The target is a protein of the PD-(D/E)XK nuclease superfamily from Halanaerobium, and the sequence here may be just one domain of it.

Target sequence: MTEAEMVKICYDKFKVNNNYKNIIREVPFLSRSIDMVLVTHKNEIVSIEFKLKNWKQAIKQALDHKNGADRAYICMPEPPTGFNKLFIEELKERGIGLIEFNPADDAINFIIEAEKNDNRWFPNINSLKDIVNRIANKKIFAI

The binder is a nanobody, a single small antibody domain, numbered sequentially along its chain.

Starting binder: QVQLQESGGGLVQPGGSLRLSCAASGTTFSYSTTGWYRQAPGKERELVASIKPSGGTNYAESVEGRFTISRDNVKNTLYLQMNSLKPEDTAMYYCRDFMSFSWGQGTQVTVSS

Backbone model:
């Protein structure tokens, strides 16, 4: 299973329950691309970084998301030995959430909640909320 | 639209028991990690207990052994059985659906001698 396959499966599952106002893939932010953004019905911006194994890099990327996102998550399959204890400690210390993906049945489970990020840097032009709104407004009839 | 409605709070003496319920509509609890948070006056909300779709549970250290989380998939209802209640358990208790980011309005638990 590739990262792209996992992202596609999660995208399709997030759409099913009408839990979100919008779901956007490949969102440009700070000269990089966020794998997925969920927009809640209360207009909170939730970022998700997907990784198969490299949790240290996932944390680095999720920390970058916290410059604009209200909440930042990492989505990973659980390793056979369970998630690394240092990884879990880092997530809790930094307020990053965890979504478990199960490749056997394609289940997704939010298992650690992200803390709300109240202390973001917001340049007027480049805030993640503005970027997300522009993408949503540019969505024209897609066939 | 997700709606979560807590019930079962009240006033109880130390050592007593209460059972909280959370009925859900617009989401299916068996597909999501769900849980109970509490907020005492002047404090941040804290996770008390959670249950995964698989049935795996997690508890705050302060309540482990005294509180039990459970789920009825047929009724789409989450429960928290609270035994051996202490004054420190006094708080507003909130139901949380992790996947939809939804909160209930809360139910007050007051433990007072």
């Amino acid at each position: 299973m590739t990262e792209a396959e996992m992202v596609k499966i999660c995208y399709d599952k997030f759409k099913v329950n009408n839990n979100y106002k919008n779901i956007i893939r490949e969102v440009p932010f700070l000269s990089r691309s966020i794998d997925m953004v969920l927009v809640t019905h209360k207009n909170e911006i939730v970022s998700i970084e997907f990784k198969l194994k490299n949790w240290k890099q996932a944390i680095k990327q999720a920390l970058d998301h916290k410059n604009g996102a209200d909440r930042a998550y990492i989505c990973m399959p659980e390793p056979p030995t369970g998630f690394n204890k240092l990884f879990i400690e880092e997530l809790k210390e930094r307020g990053i959430g965890l979504i478990e993906f199960n490749p056997a049945d394609d289940a997704i489970n939010f298992i650690i909640e992200a803390e709300k990020n109240d202390n973001r840097w917001f340049p007027n032009i480049n805030s993640l909320k503005d970027i997300v709104n522009r993408i949503a407004n540019k969505k024209i009839f897609a066939i | 639209q997700v709606q979560l409605q807590e019930s079962g709070g009240g006033l109880v003496q130390p050592g007593g028991s209460l059972r909280l319920s959370c009925a859900a509509s617009g989401t299916t609890f068996s597909y999501s990690t769900t849980g109970w948070y509490r907020q005492a006056p002047g404090k941040e909300r804290e996770l008390v207990a959670s249950i995964k779709p698989s049935g795996g549970t997690n508890y705050a250290e302060s309540v482990e052994g005294r509180f039990t989380i459970s789920r009825d998939n047929v009724k789409n209802t989450l429960y928290l059985q609270m035994n051996s209640l202490k004054p420190e358990d006094t708080a507003m208790y909130y139901c949380r659906d992790f996947m939809s980011f939804s909160w209930g309005q809360g139910t007050q638990v007051t433990v007072s001698s």

Where on the target does the binder sit? Picture a mixed surface. A polar loop runs through the target's Asn17, Asn18 and Asn19 to Tyr20. Beside it lies a greasy patch with Val46, Tyr73 and Phe110, and at the edges sit charged residues such as Asp105 and Glu113. In the starting design, the binder's third loop does most of the work: its Phe101 fills the greasy patch, while its Arg96 forms a salt bridge with the target's Glu113. Every pose and every effect on binding described here comes from computer modeling, and no experiment has yet checked any of it.

## Trial 1: positions 26, 27 and 98

What happens if we swap glycine 26 to tyrosine and threonine 27 to arginine in the first loop, and phenylalanine 98 to tyrosine in the third? A predicted loss, so the running best stays as it was. Before the swaps, Gly26 and Thr27 only graze the target's Asn19, while Phe98 lies against its Phe110 and Glu113. The model finds no reliable placement for the variant, so its new contacts can't be read. The added bulk at 26 and 27 may crowd the loop, but three swaps made together can't be told apart.

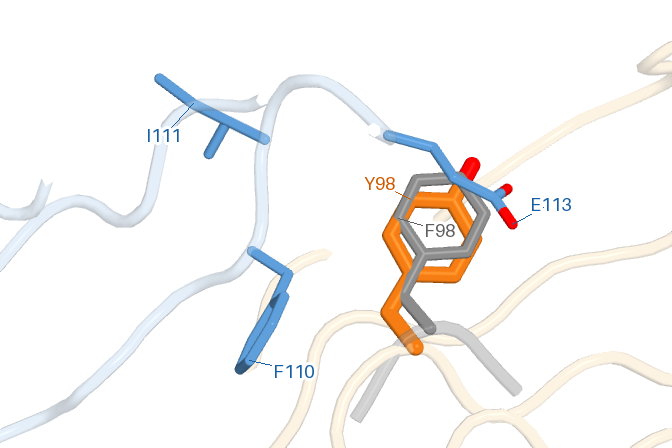
Phenylalanine 98 to tyrosine, with the old side chain in gray, the new one in orange and the target's Phe110, Ile111 and Glu113 in blue. In every panel, a dashed line is a polar contact in that particular model; only those that persist from model to model count as bonds in the text.

## Trial 2: positions 26, 100 and 101

Now keep phenylalanine 98, and swap glycine 26 to serine, serine 100 to glycine and phenylalanine 101 to valine. Does the third loop still hold? This trio is predicted to diminish binding by a large margin, and the running best is unchanged. Ser100 had rested on the target's Asn19, and Phe101 had reached Tyr20, Leu38, Thr40, Val46, Tyr73 and Phe110. No trustworthy pose replaces that picture. Valine is much smaller than phenylalanine and may leave the greasy patch underfilled, though the other two swaps could share the blame.

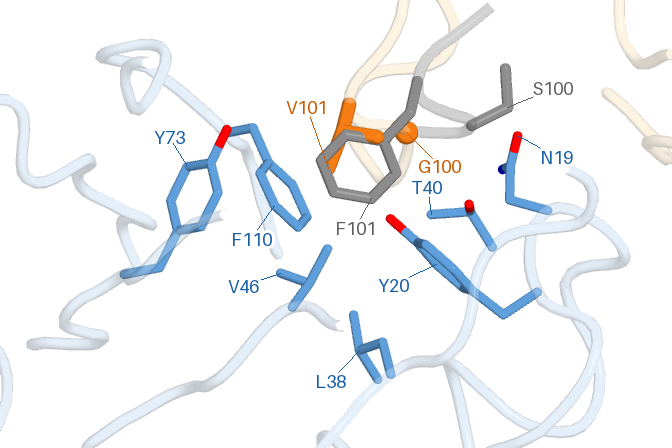
Phenylalanine 101 to valine and serine 100 to glycine, near the target's Asn19, Tyr20, Leu38, Thr40, Val46, Tyr73 and Phe110.

## Trial 3: position 101

Would a longer greasy side chain do at the same spot? Take phenylalanine 101 to methionine, alone. The prediction is a large loss, and this time a single swap accounts for it; the running best stands. Phe101 starts out buried against that same set of target residues, from Tyr20 to Phe110, and the methionine version can't be placed with confidence. Both side chains are nonpolar, so greasiness alone doesn't seem to satisfy the patch. Shape probably counts too.

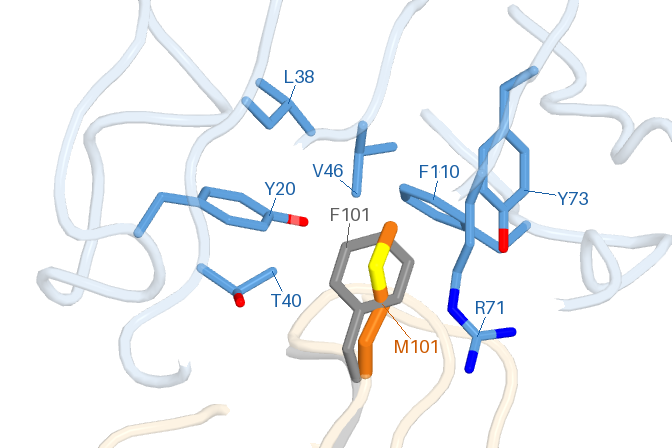
Phenylalanine 101 to methionine, facing the target's Tyr20, Leu38, Thr40, Val46, Arg71, Tyr73 and Phe110.

## Trial 4: positions 31, 33 and 53

What about the first two loops? Swap tyrosine 31 to serine, threonine 33 to tyrosine and proline 53 to alanine. Binding is predicted to fall sharply, and nothing is carried forward. Tyr31 had merely brushed the target's Ile108, and Pro53 had rested on Asn109. Thr33 did more: its side chain hydrogen-bonds to the backbone of the target's Phe110 and also lies against that residue. The variant has no dependable pose. Tyrosine may simply be too large for the place threonine held, but the trial doesn't isolate it.

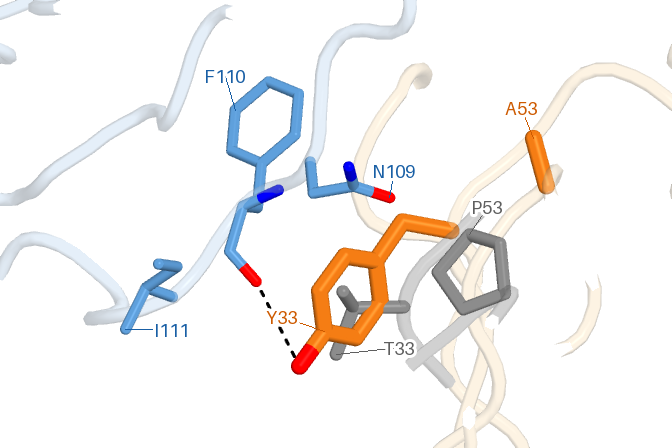
Threonine 33 to tyrosine and proline 53 to alanine, beside the target's Asn109, Phe110 and Ile111.

## Trial 5: positions 27, 98 and 100

Can modest changes in size be safer? Here threonine 27 goes to isoleucine, phenylalanine 98 to leucine and serine 100 to threonine. Again a large predicted loss, and the running best remains. Thr27 touched the target's Asn19 lightly, Ser100 rested on that same asparagine, and Phe98 covered Phe110 and Glu113. The modeled complex is too uncertain to show what the new side chains do. One possible factor is that isoleucine puts a nonpolar side chain near a polar asparagine, but the three swaps can't be separated.

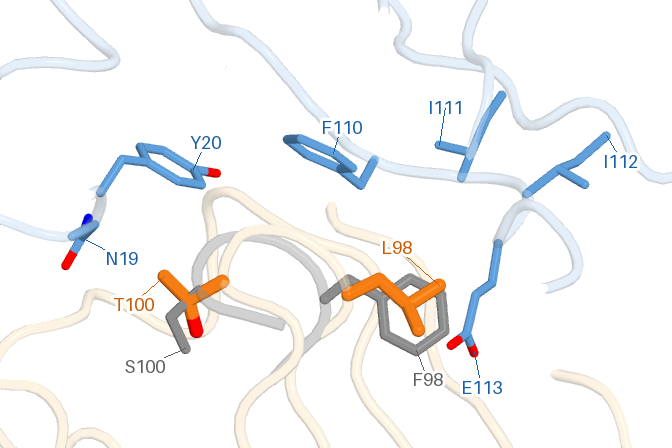
Phenylalanine 98 to leucine and serine 100 to threonine, near the target's Asn19, Tyr20, Phe110, Ile111, Ile112 and Glu113.

## Trial 6: position 100

How much room is there around residue 100? Test it with one swap, serine 100 to tyrosine. Predicted binding drops by a large amount, so the running best keeps its serine. That serine sits in the third loop, directly against the target's Asn19. With tyrosine there, the model can't settle on a pose. The likeliest reason is size: a big aromatic ring has replaced a very small side chain.

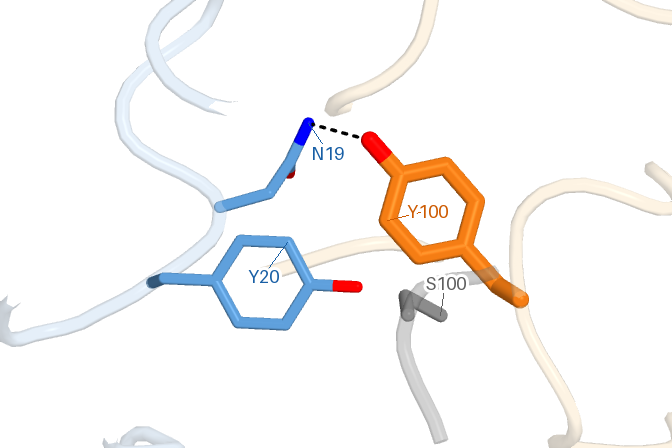
Serine 100 to tyrosine, with the target's Asn19 and Tyr20.

## Trial 7: positions 26 and 31

Back to the first loop: what do glycine 26 to serine and tyrosine 31 to arginine do together? They bring a predicted gain, and both enter the running best. Ser26 makes no steady contact with the target. Arg31 brushes Asn17, Ile108 and Asn109, where Tyr31 had brushed only Ile108. Elsewhere, the binder's Gln1 now rests on the target's His41, and its Thr28 on Asn17. Arginine's long, polar side chain may suit the asparagines, but these contacts are light and the pair is untested apart.

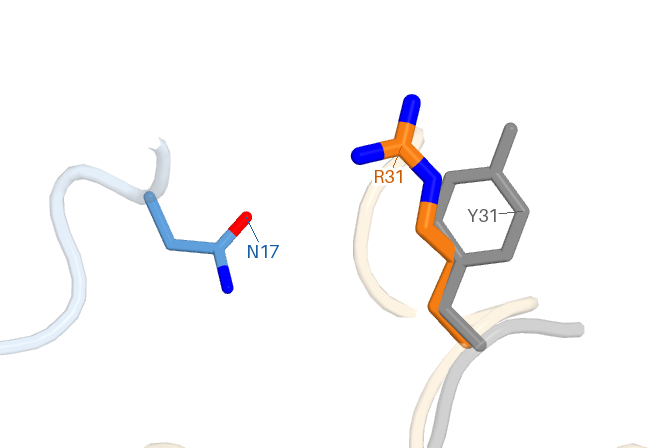
Tyrosine 31 to arginine, near the target's Asn17.

## Trial 8: positions 26, 98 and 101

Could the greasy patch accept something other than phenylalanine if its neighbor changes too? Swap serine 26 back to glycine, phenylalanine 98 to methionine and phenylalanine 101 to isoleucine. Together they are predicted to boost binding, and all three are carried forward.

The whole pose shifts. Met98 leaves Phe110 and Glu113 for the target's Asn109. Ile101 covers fewer residues than Phe101 did, keeping Tyr20, Val46 and Tyr73, but its backbone now hydrogen-bonds to Tyr20. The binder's Thr28, through its backbone, and Ser32 each gain a hydrogen bond to Asn17, and Lys52 gains a salt bridge with Asp105. Hydrogen bonds from Thr33 to Phe110 and from Tyr37 to Glu113 disappear. The new polar links may outweigh the lost ones; which swap matters most is unknown.

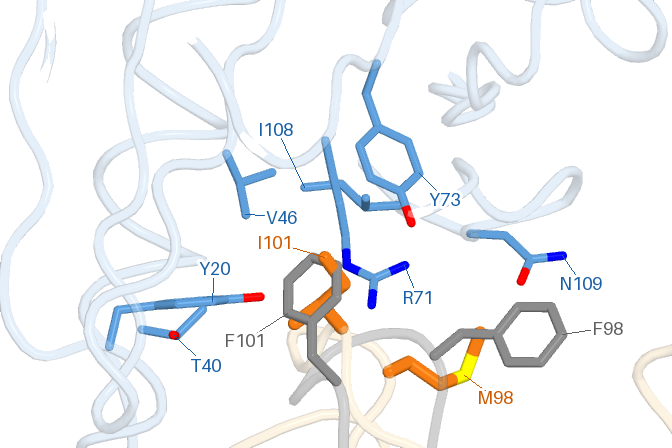
Phenylalanine 101 to isoleucine and phenylalanine 98 to methionine, with the target's Tyr20, Thr40, Val46, Arg71, Tyr73, Ile108 and Asn109.

## Trial 9: position 96

What is the charge at the start of the third loop worth? Replace it: arginine 96 to leucine. The predicted loss is large, and the running best keeps its arginine. Arg96 forms a salt bridge with the target's Glu113. Leucine carries no charge and can't form one, which probably explains much of the drop, although the variant's own pose is too unsure to inspect.

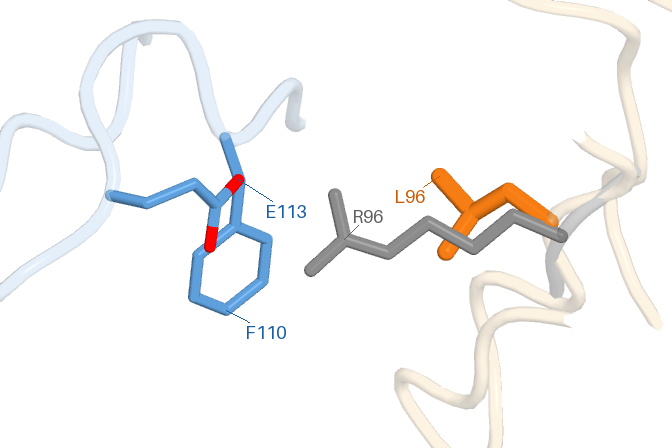
Arginine 96 to leucine, laid onto the earlier design's pose, with the target's Phe110 and Glu113.

## Trial 10: positions 26, 31 and 100

Suppose glycine 26 becomes asparagine, arginine 31 becomes glycine and serine 100 becomes threonine. Does the binder tolerate all three? The prediction says no, by a wide margin, and the running best is kept. In it, Gly26 grazes the target's Asn17, Arg31 lies on Val16, and Ser100 lightly touches Asn19, Tyr20 and Phe110. The variant yields no clear pose. Glycine has no side chain to replace arginine's contact, which may contribute, but the loss belongs to the trio.

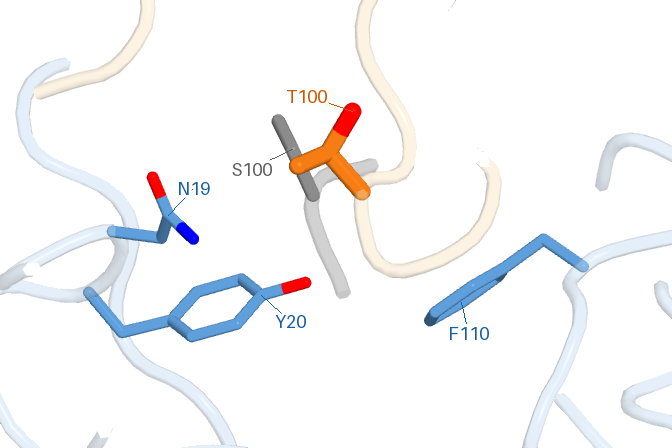
Serine 100 to threonine, with the target's Asn19, Tyr20 and Phe110.

## Trial 11: position 33

After the shift in pose, Thr33 has no steady contact with the target. Can another residue use the position? Try threonine 33 to asparagine. It gives a predicted gain by itself and joins the running best. Asn33 hydrogen-bonds to the target's Asn109 and rests against it, a sensible match of two polar side chains. The binder's Met98 also gains a backbone-to-backbone hydrogen bond with Phe110. The price is the salt bridge from Lys52 to Asp105 and Met99's contact with Phe14.

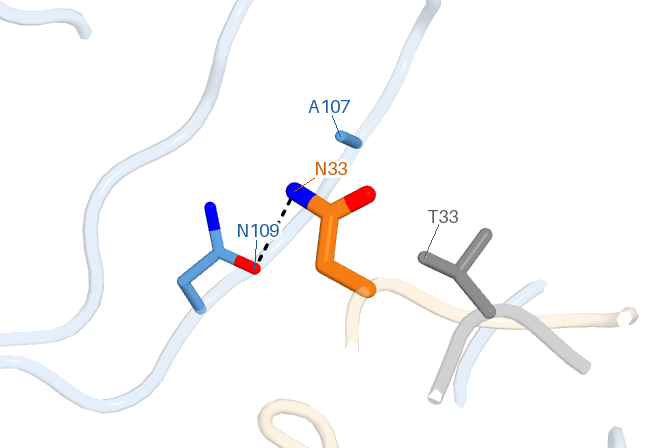
Threonine 33 to asparagine, with the target's Ala107 and Asn109.

## Trial 12: positions 52 and 100

What if lysine 52 in the second loop goes to asparagine, and serine 100 to leucine? Binding is predicted to weaken greatly, and the running best stays put. Lys52 had only brushed the target's Asp105, and Asn52 touches nothing steadily. Leu100 still lies on Asn19, as serine did. The damage shows elsewhere: the binder's Val2 leaves Asn18, and Thr27 loses both its packing on Asn17 and its hydrogen bond to that residue's backbone. A new bond from Trp103 to Glu113 doesn't make up for this. Leucine's bulk may disturb the fit, but the two swaps aren't separated.

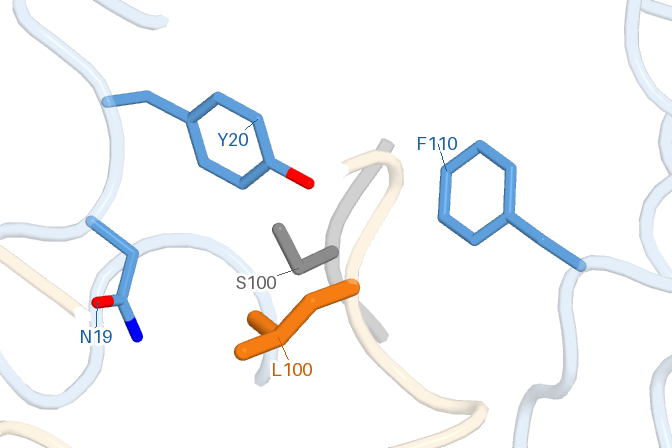
Serine 100 to leucine, with the target's Asn19, Tyr20 and Phe110.

## Trial 13: position 101

Isoleucine and leucine have the same atoms, only branched differently. Does isoleucine 101 to leucine matter? Very much, by prediction: a large loss, and isoleucine stays. Leu101 still covers the target's Tyr20, Val46, Tyr73 and Phe110, yet the backbone hydrogen bond to Tyr20 is gone. So are Val2's contact with Asn18 and Thr27's bond to the backbone of Asn17. With size and polarity matched, the different shape is the likely cause.

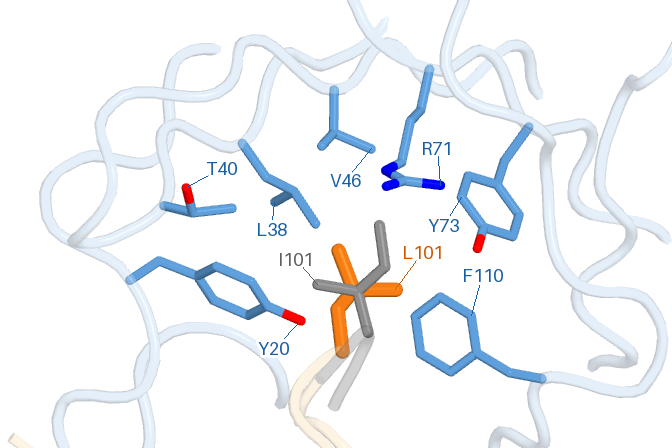
Isoleucine 101 to leucine, with the target's Tyr20, Leu38, Thr40, Val46, Arg71, Tyr73 and Phe110.

## Trial 14: position 32

If asparagine helps at 33, does it help next door? Swap serine 32 to asparagine. Here it is a predicted loss, and serine is retained. Ser32 hydrogen-bonds to the target's Asn17, whereas Asn32 only skims it. Thr27 and Thr28 lose their hydrogen bonds to Asn17 as well. New contacts from Gln1 to His41, Val2 to Asn19 and Gly26 to Asn18 don't compensate. Asparagine is polar too, so its larger size is the more likely problem.

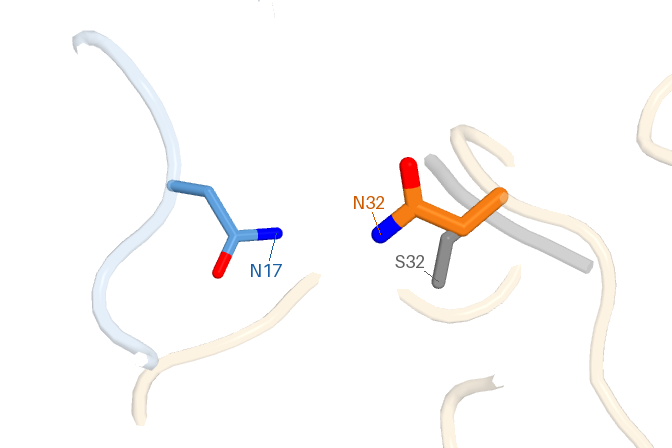
Serine 32 to asparagine, with the target's Asn17.

## Trial 15: position 99

Should a greasy side chain in the third loop give way to a small polar one? Make the swap methionine 99 to serine. It is predicted to boost binding, and the running best takes it on. Met99 had lain against the target's Lys13, Val16 and Ile108; Ser99 keeps only Ile108. The backbone hydrogen bond to Tyr20 survives. Fewer contacts with a better prediction is a puzzle, and the contacts alone don't solve it.

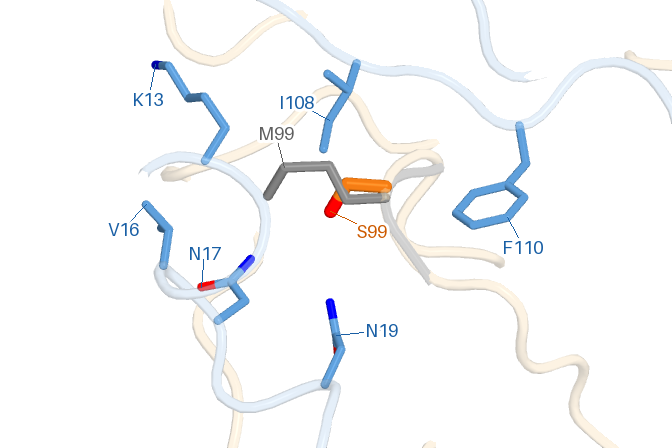
Methionine 99 to serine, with the target's Lys13, Val16, Asn17, Asn19, Ile108 and Phe110.

## Trial 16: position 100

Does Ser100 need its hydroxyl group? Remove it with serine 100 to alanine. Predicted binding is essentially unchanged, so the running best keeps serine. Either residue rests on the target's Asn19 in the same way. The hydroxyl apparently contributes little here.

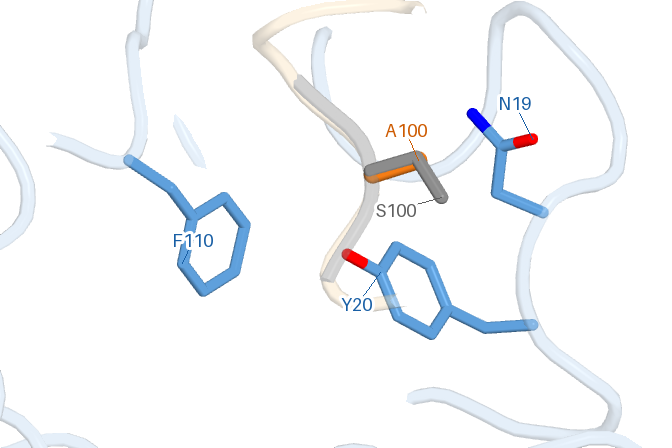
Serine 100 to alanine, with the target's Asn19, Tyr20 and Phe110.

## Trial 17: position 100

Then what if we keep the hydroxyl and add one methyl group, serine 100 to threonine? The predicted loss is large, and serine remains. Thr100 only skims the target's Asn19, Tyr20 and Phe110, where serine had settled on Asn19. Thr27 loses its hydrogen bonds to Asn17, and Val2 leaves Asn18. Gln1 and Val2 pick up new backbone bonds to Asn17 and Asn19, without rescuing the prediction. Even this small increase in size seems to be too much.

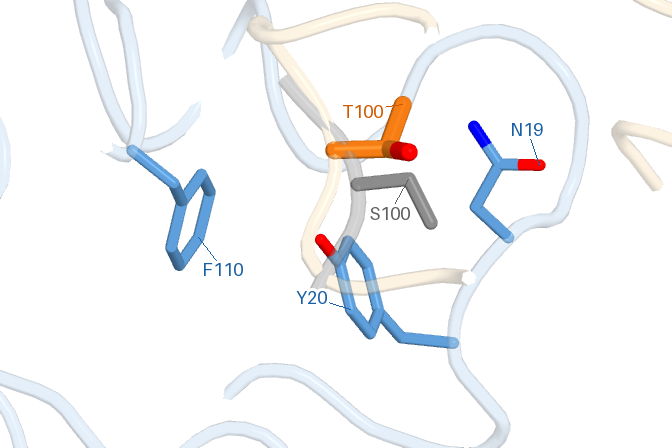
Serine 100 to threonine, with the target's Asn19, Tyr20 and Phe110.

## Trial 18: position 27

Last, what does Thr27 contribute? Swap threonine 27 to isoleucine, alone. The result is a predicted loss, and threonine keeps its place. Its side chain hydrogen-bonds to the target's Asn17, including that residue's backbone, and packs against it. Ile27 retains the packing only, since it has no hydroxyl to bond with. Asn33 also loses its bond to Asn109, and Met98 its backbone bond to Phe110, while Tyr37 gains a bond to Asn109.

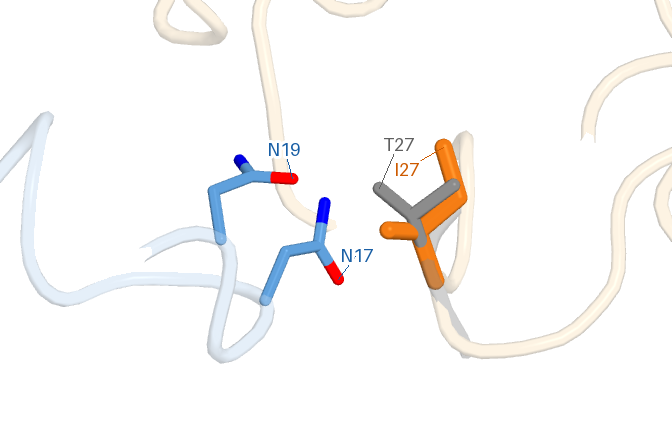
Threonine 27 to isoleucine, with the target's Asn17 and Asn19.

## What this target wants

So which design finishes on top? It is the one reached with methionine 99 to serine, and its predicted gain over the start is large. It carries Arg31, Asn33, Met98, Ser99 and Ile101 in place of the original residues.

Final binder: QVQLQESGGGLVQPGGSLRLSCAASGTTFSRSNTGWYRQAPGKERELVASIKPSGGTNYAESVEGRFTISRDNVKNTLYLQMNSLKPEDTAMYYCRDMSSISWGQGTQVTVSS

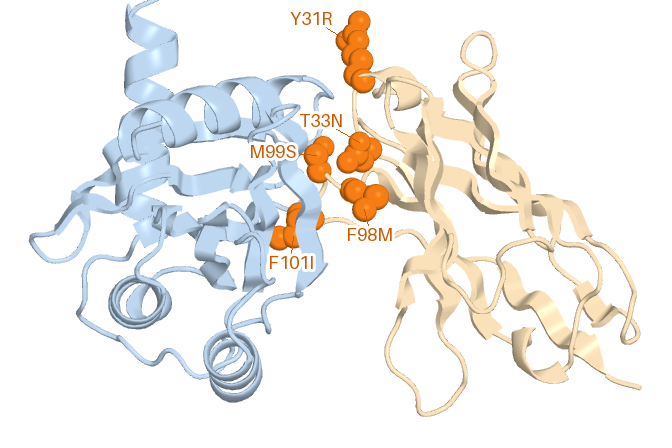
The whole final complex, with the target in pale blue, the binder in pale orange and the side chains that differ from the start as orange spheres.

What do the predictions favor at this site? At the polar loop, small side chains that can hydrogen-bond: Thr27 and Ser32 both serve the target's Asn17, and replacing either alone costs predicted binding. At 33, asparagine pairs well with the target's Asn109. At 31, arginine looks useful, but it was never tested alone.

In the third loop, keep a positive charge at 96 to meet Glu113. Keep 100 very small: serine and alanine do equally well, while threonine and tyrosine each fail on their own. At 101, the greasy patch is particular. Isoleucine is favored in the final setting and leucine is not; with the original Phe98, methionine was a poor replacement for phenylalanine. Met98 arrived together with Ile101, so its own share is unknown. Serine at 99 is favored, for reasons the contacts leave open.

What should a designer avoid, then? By these predictions, bulk against Asn19, loss of the charge facing Glu113, and the assumption that any greasy side chain will suit the patch.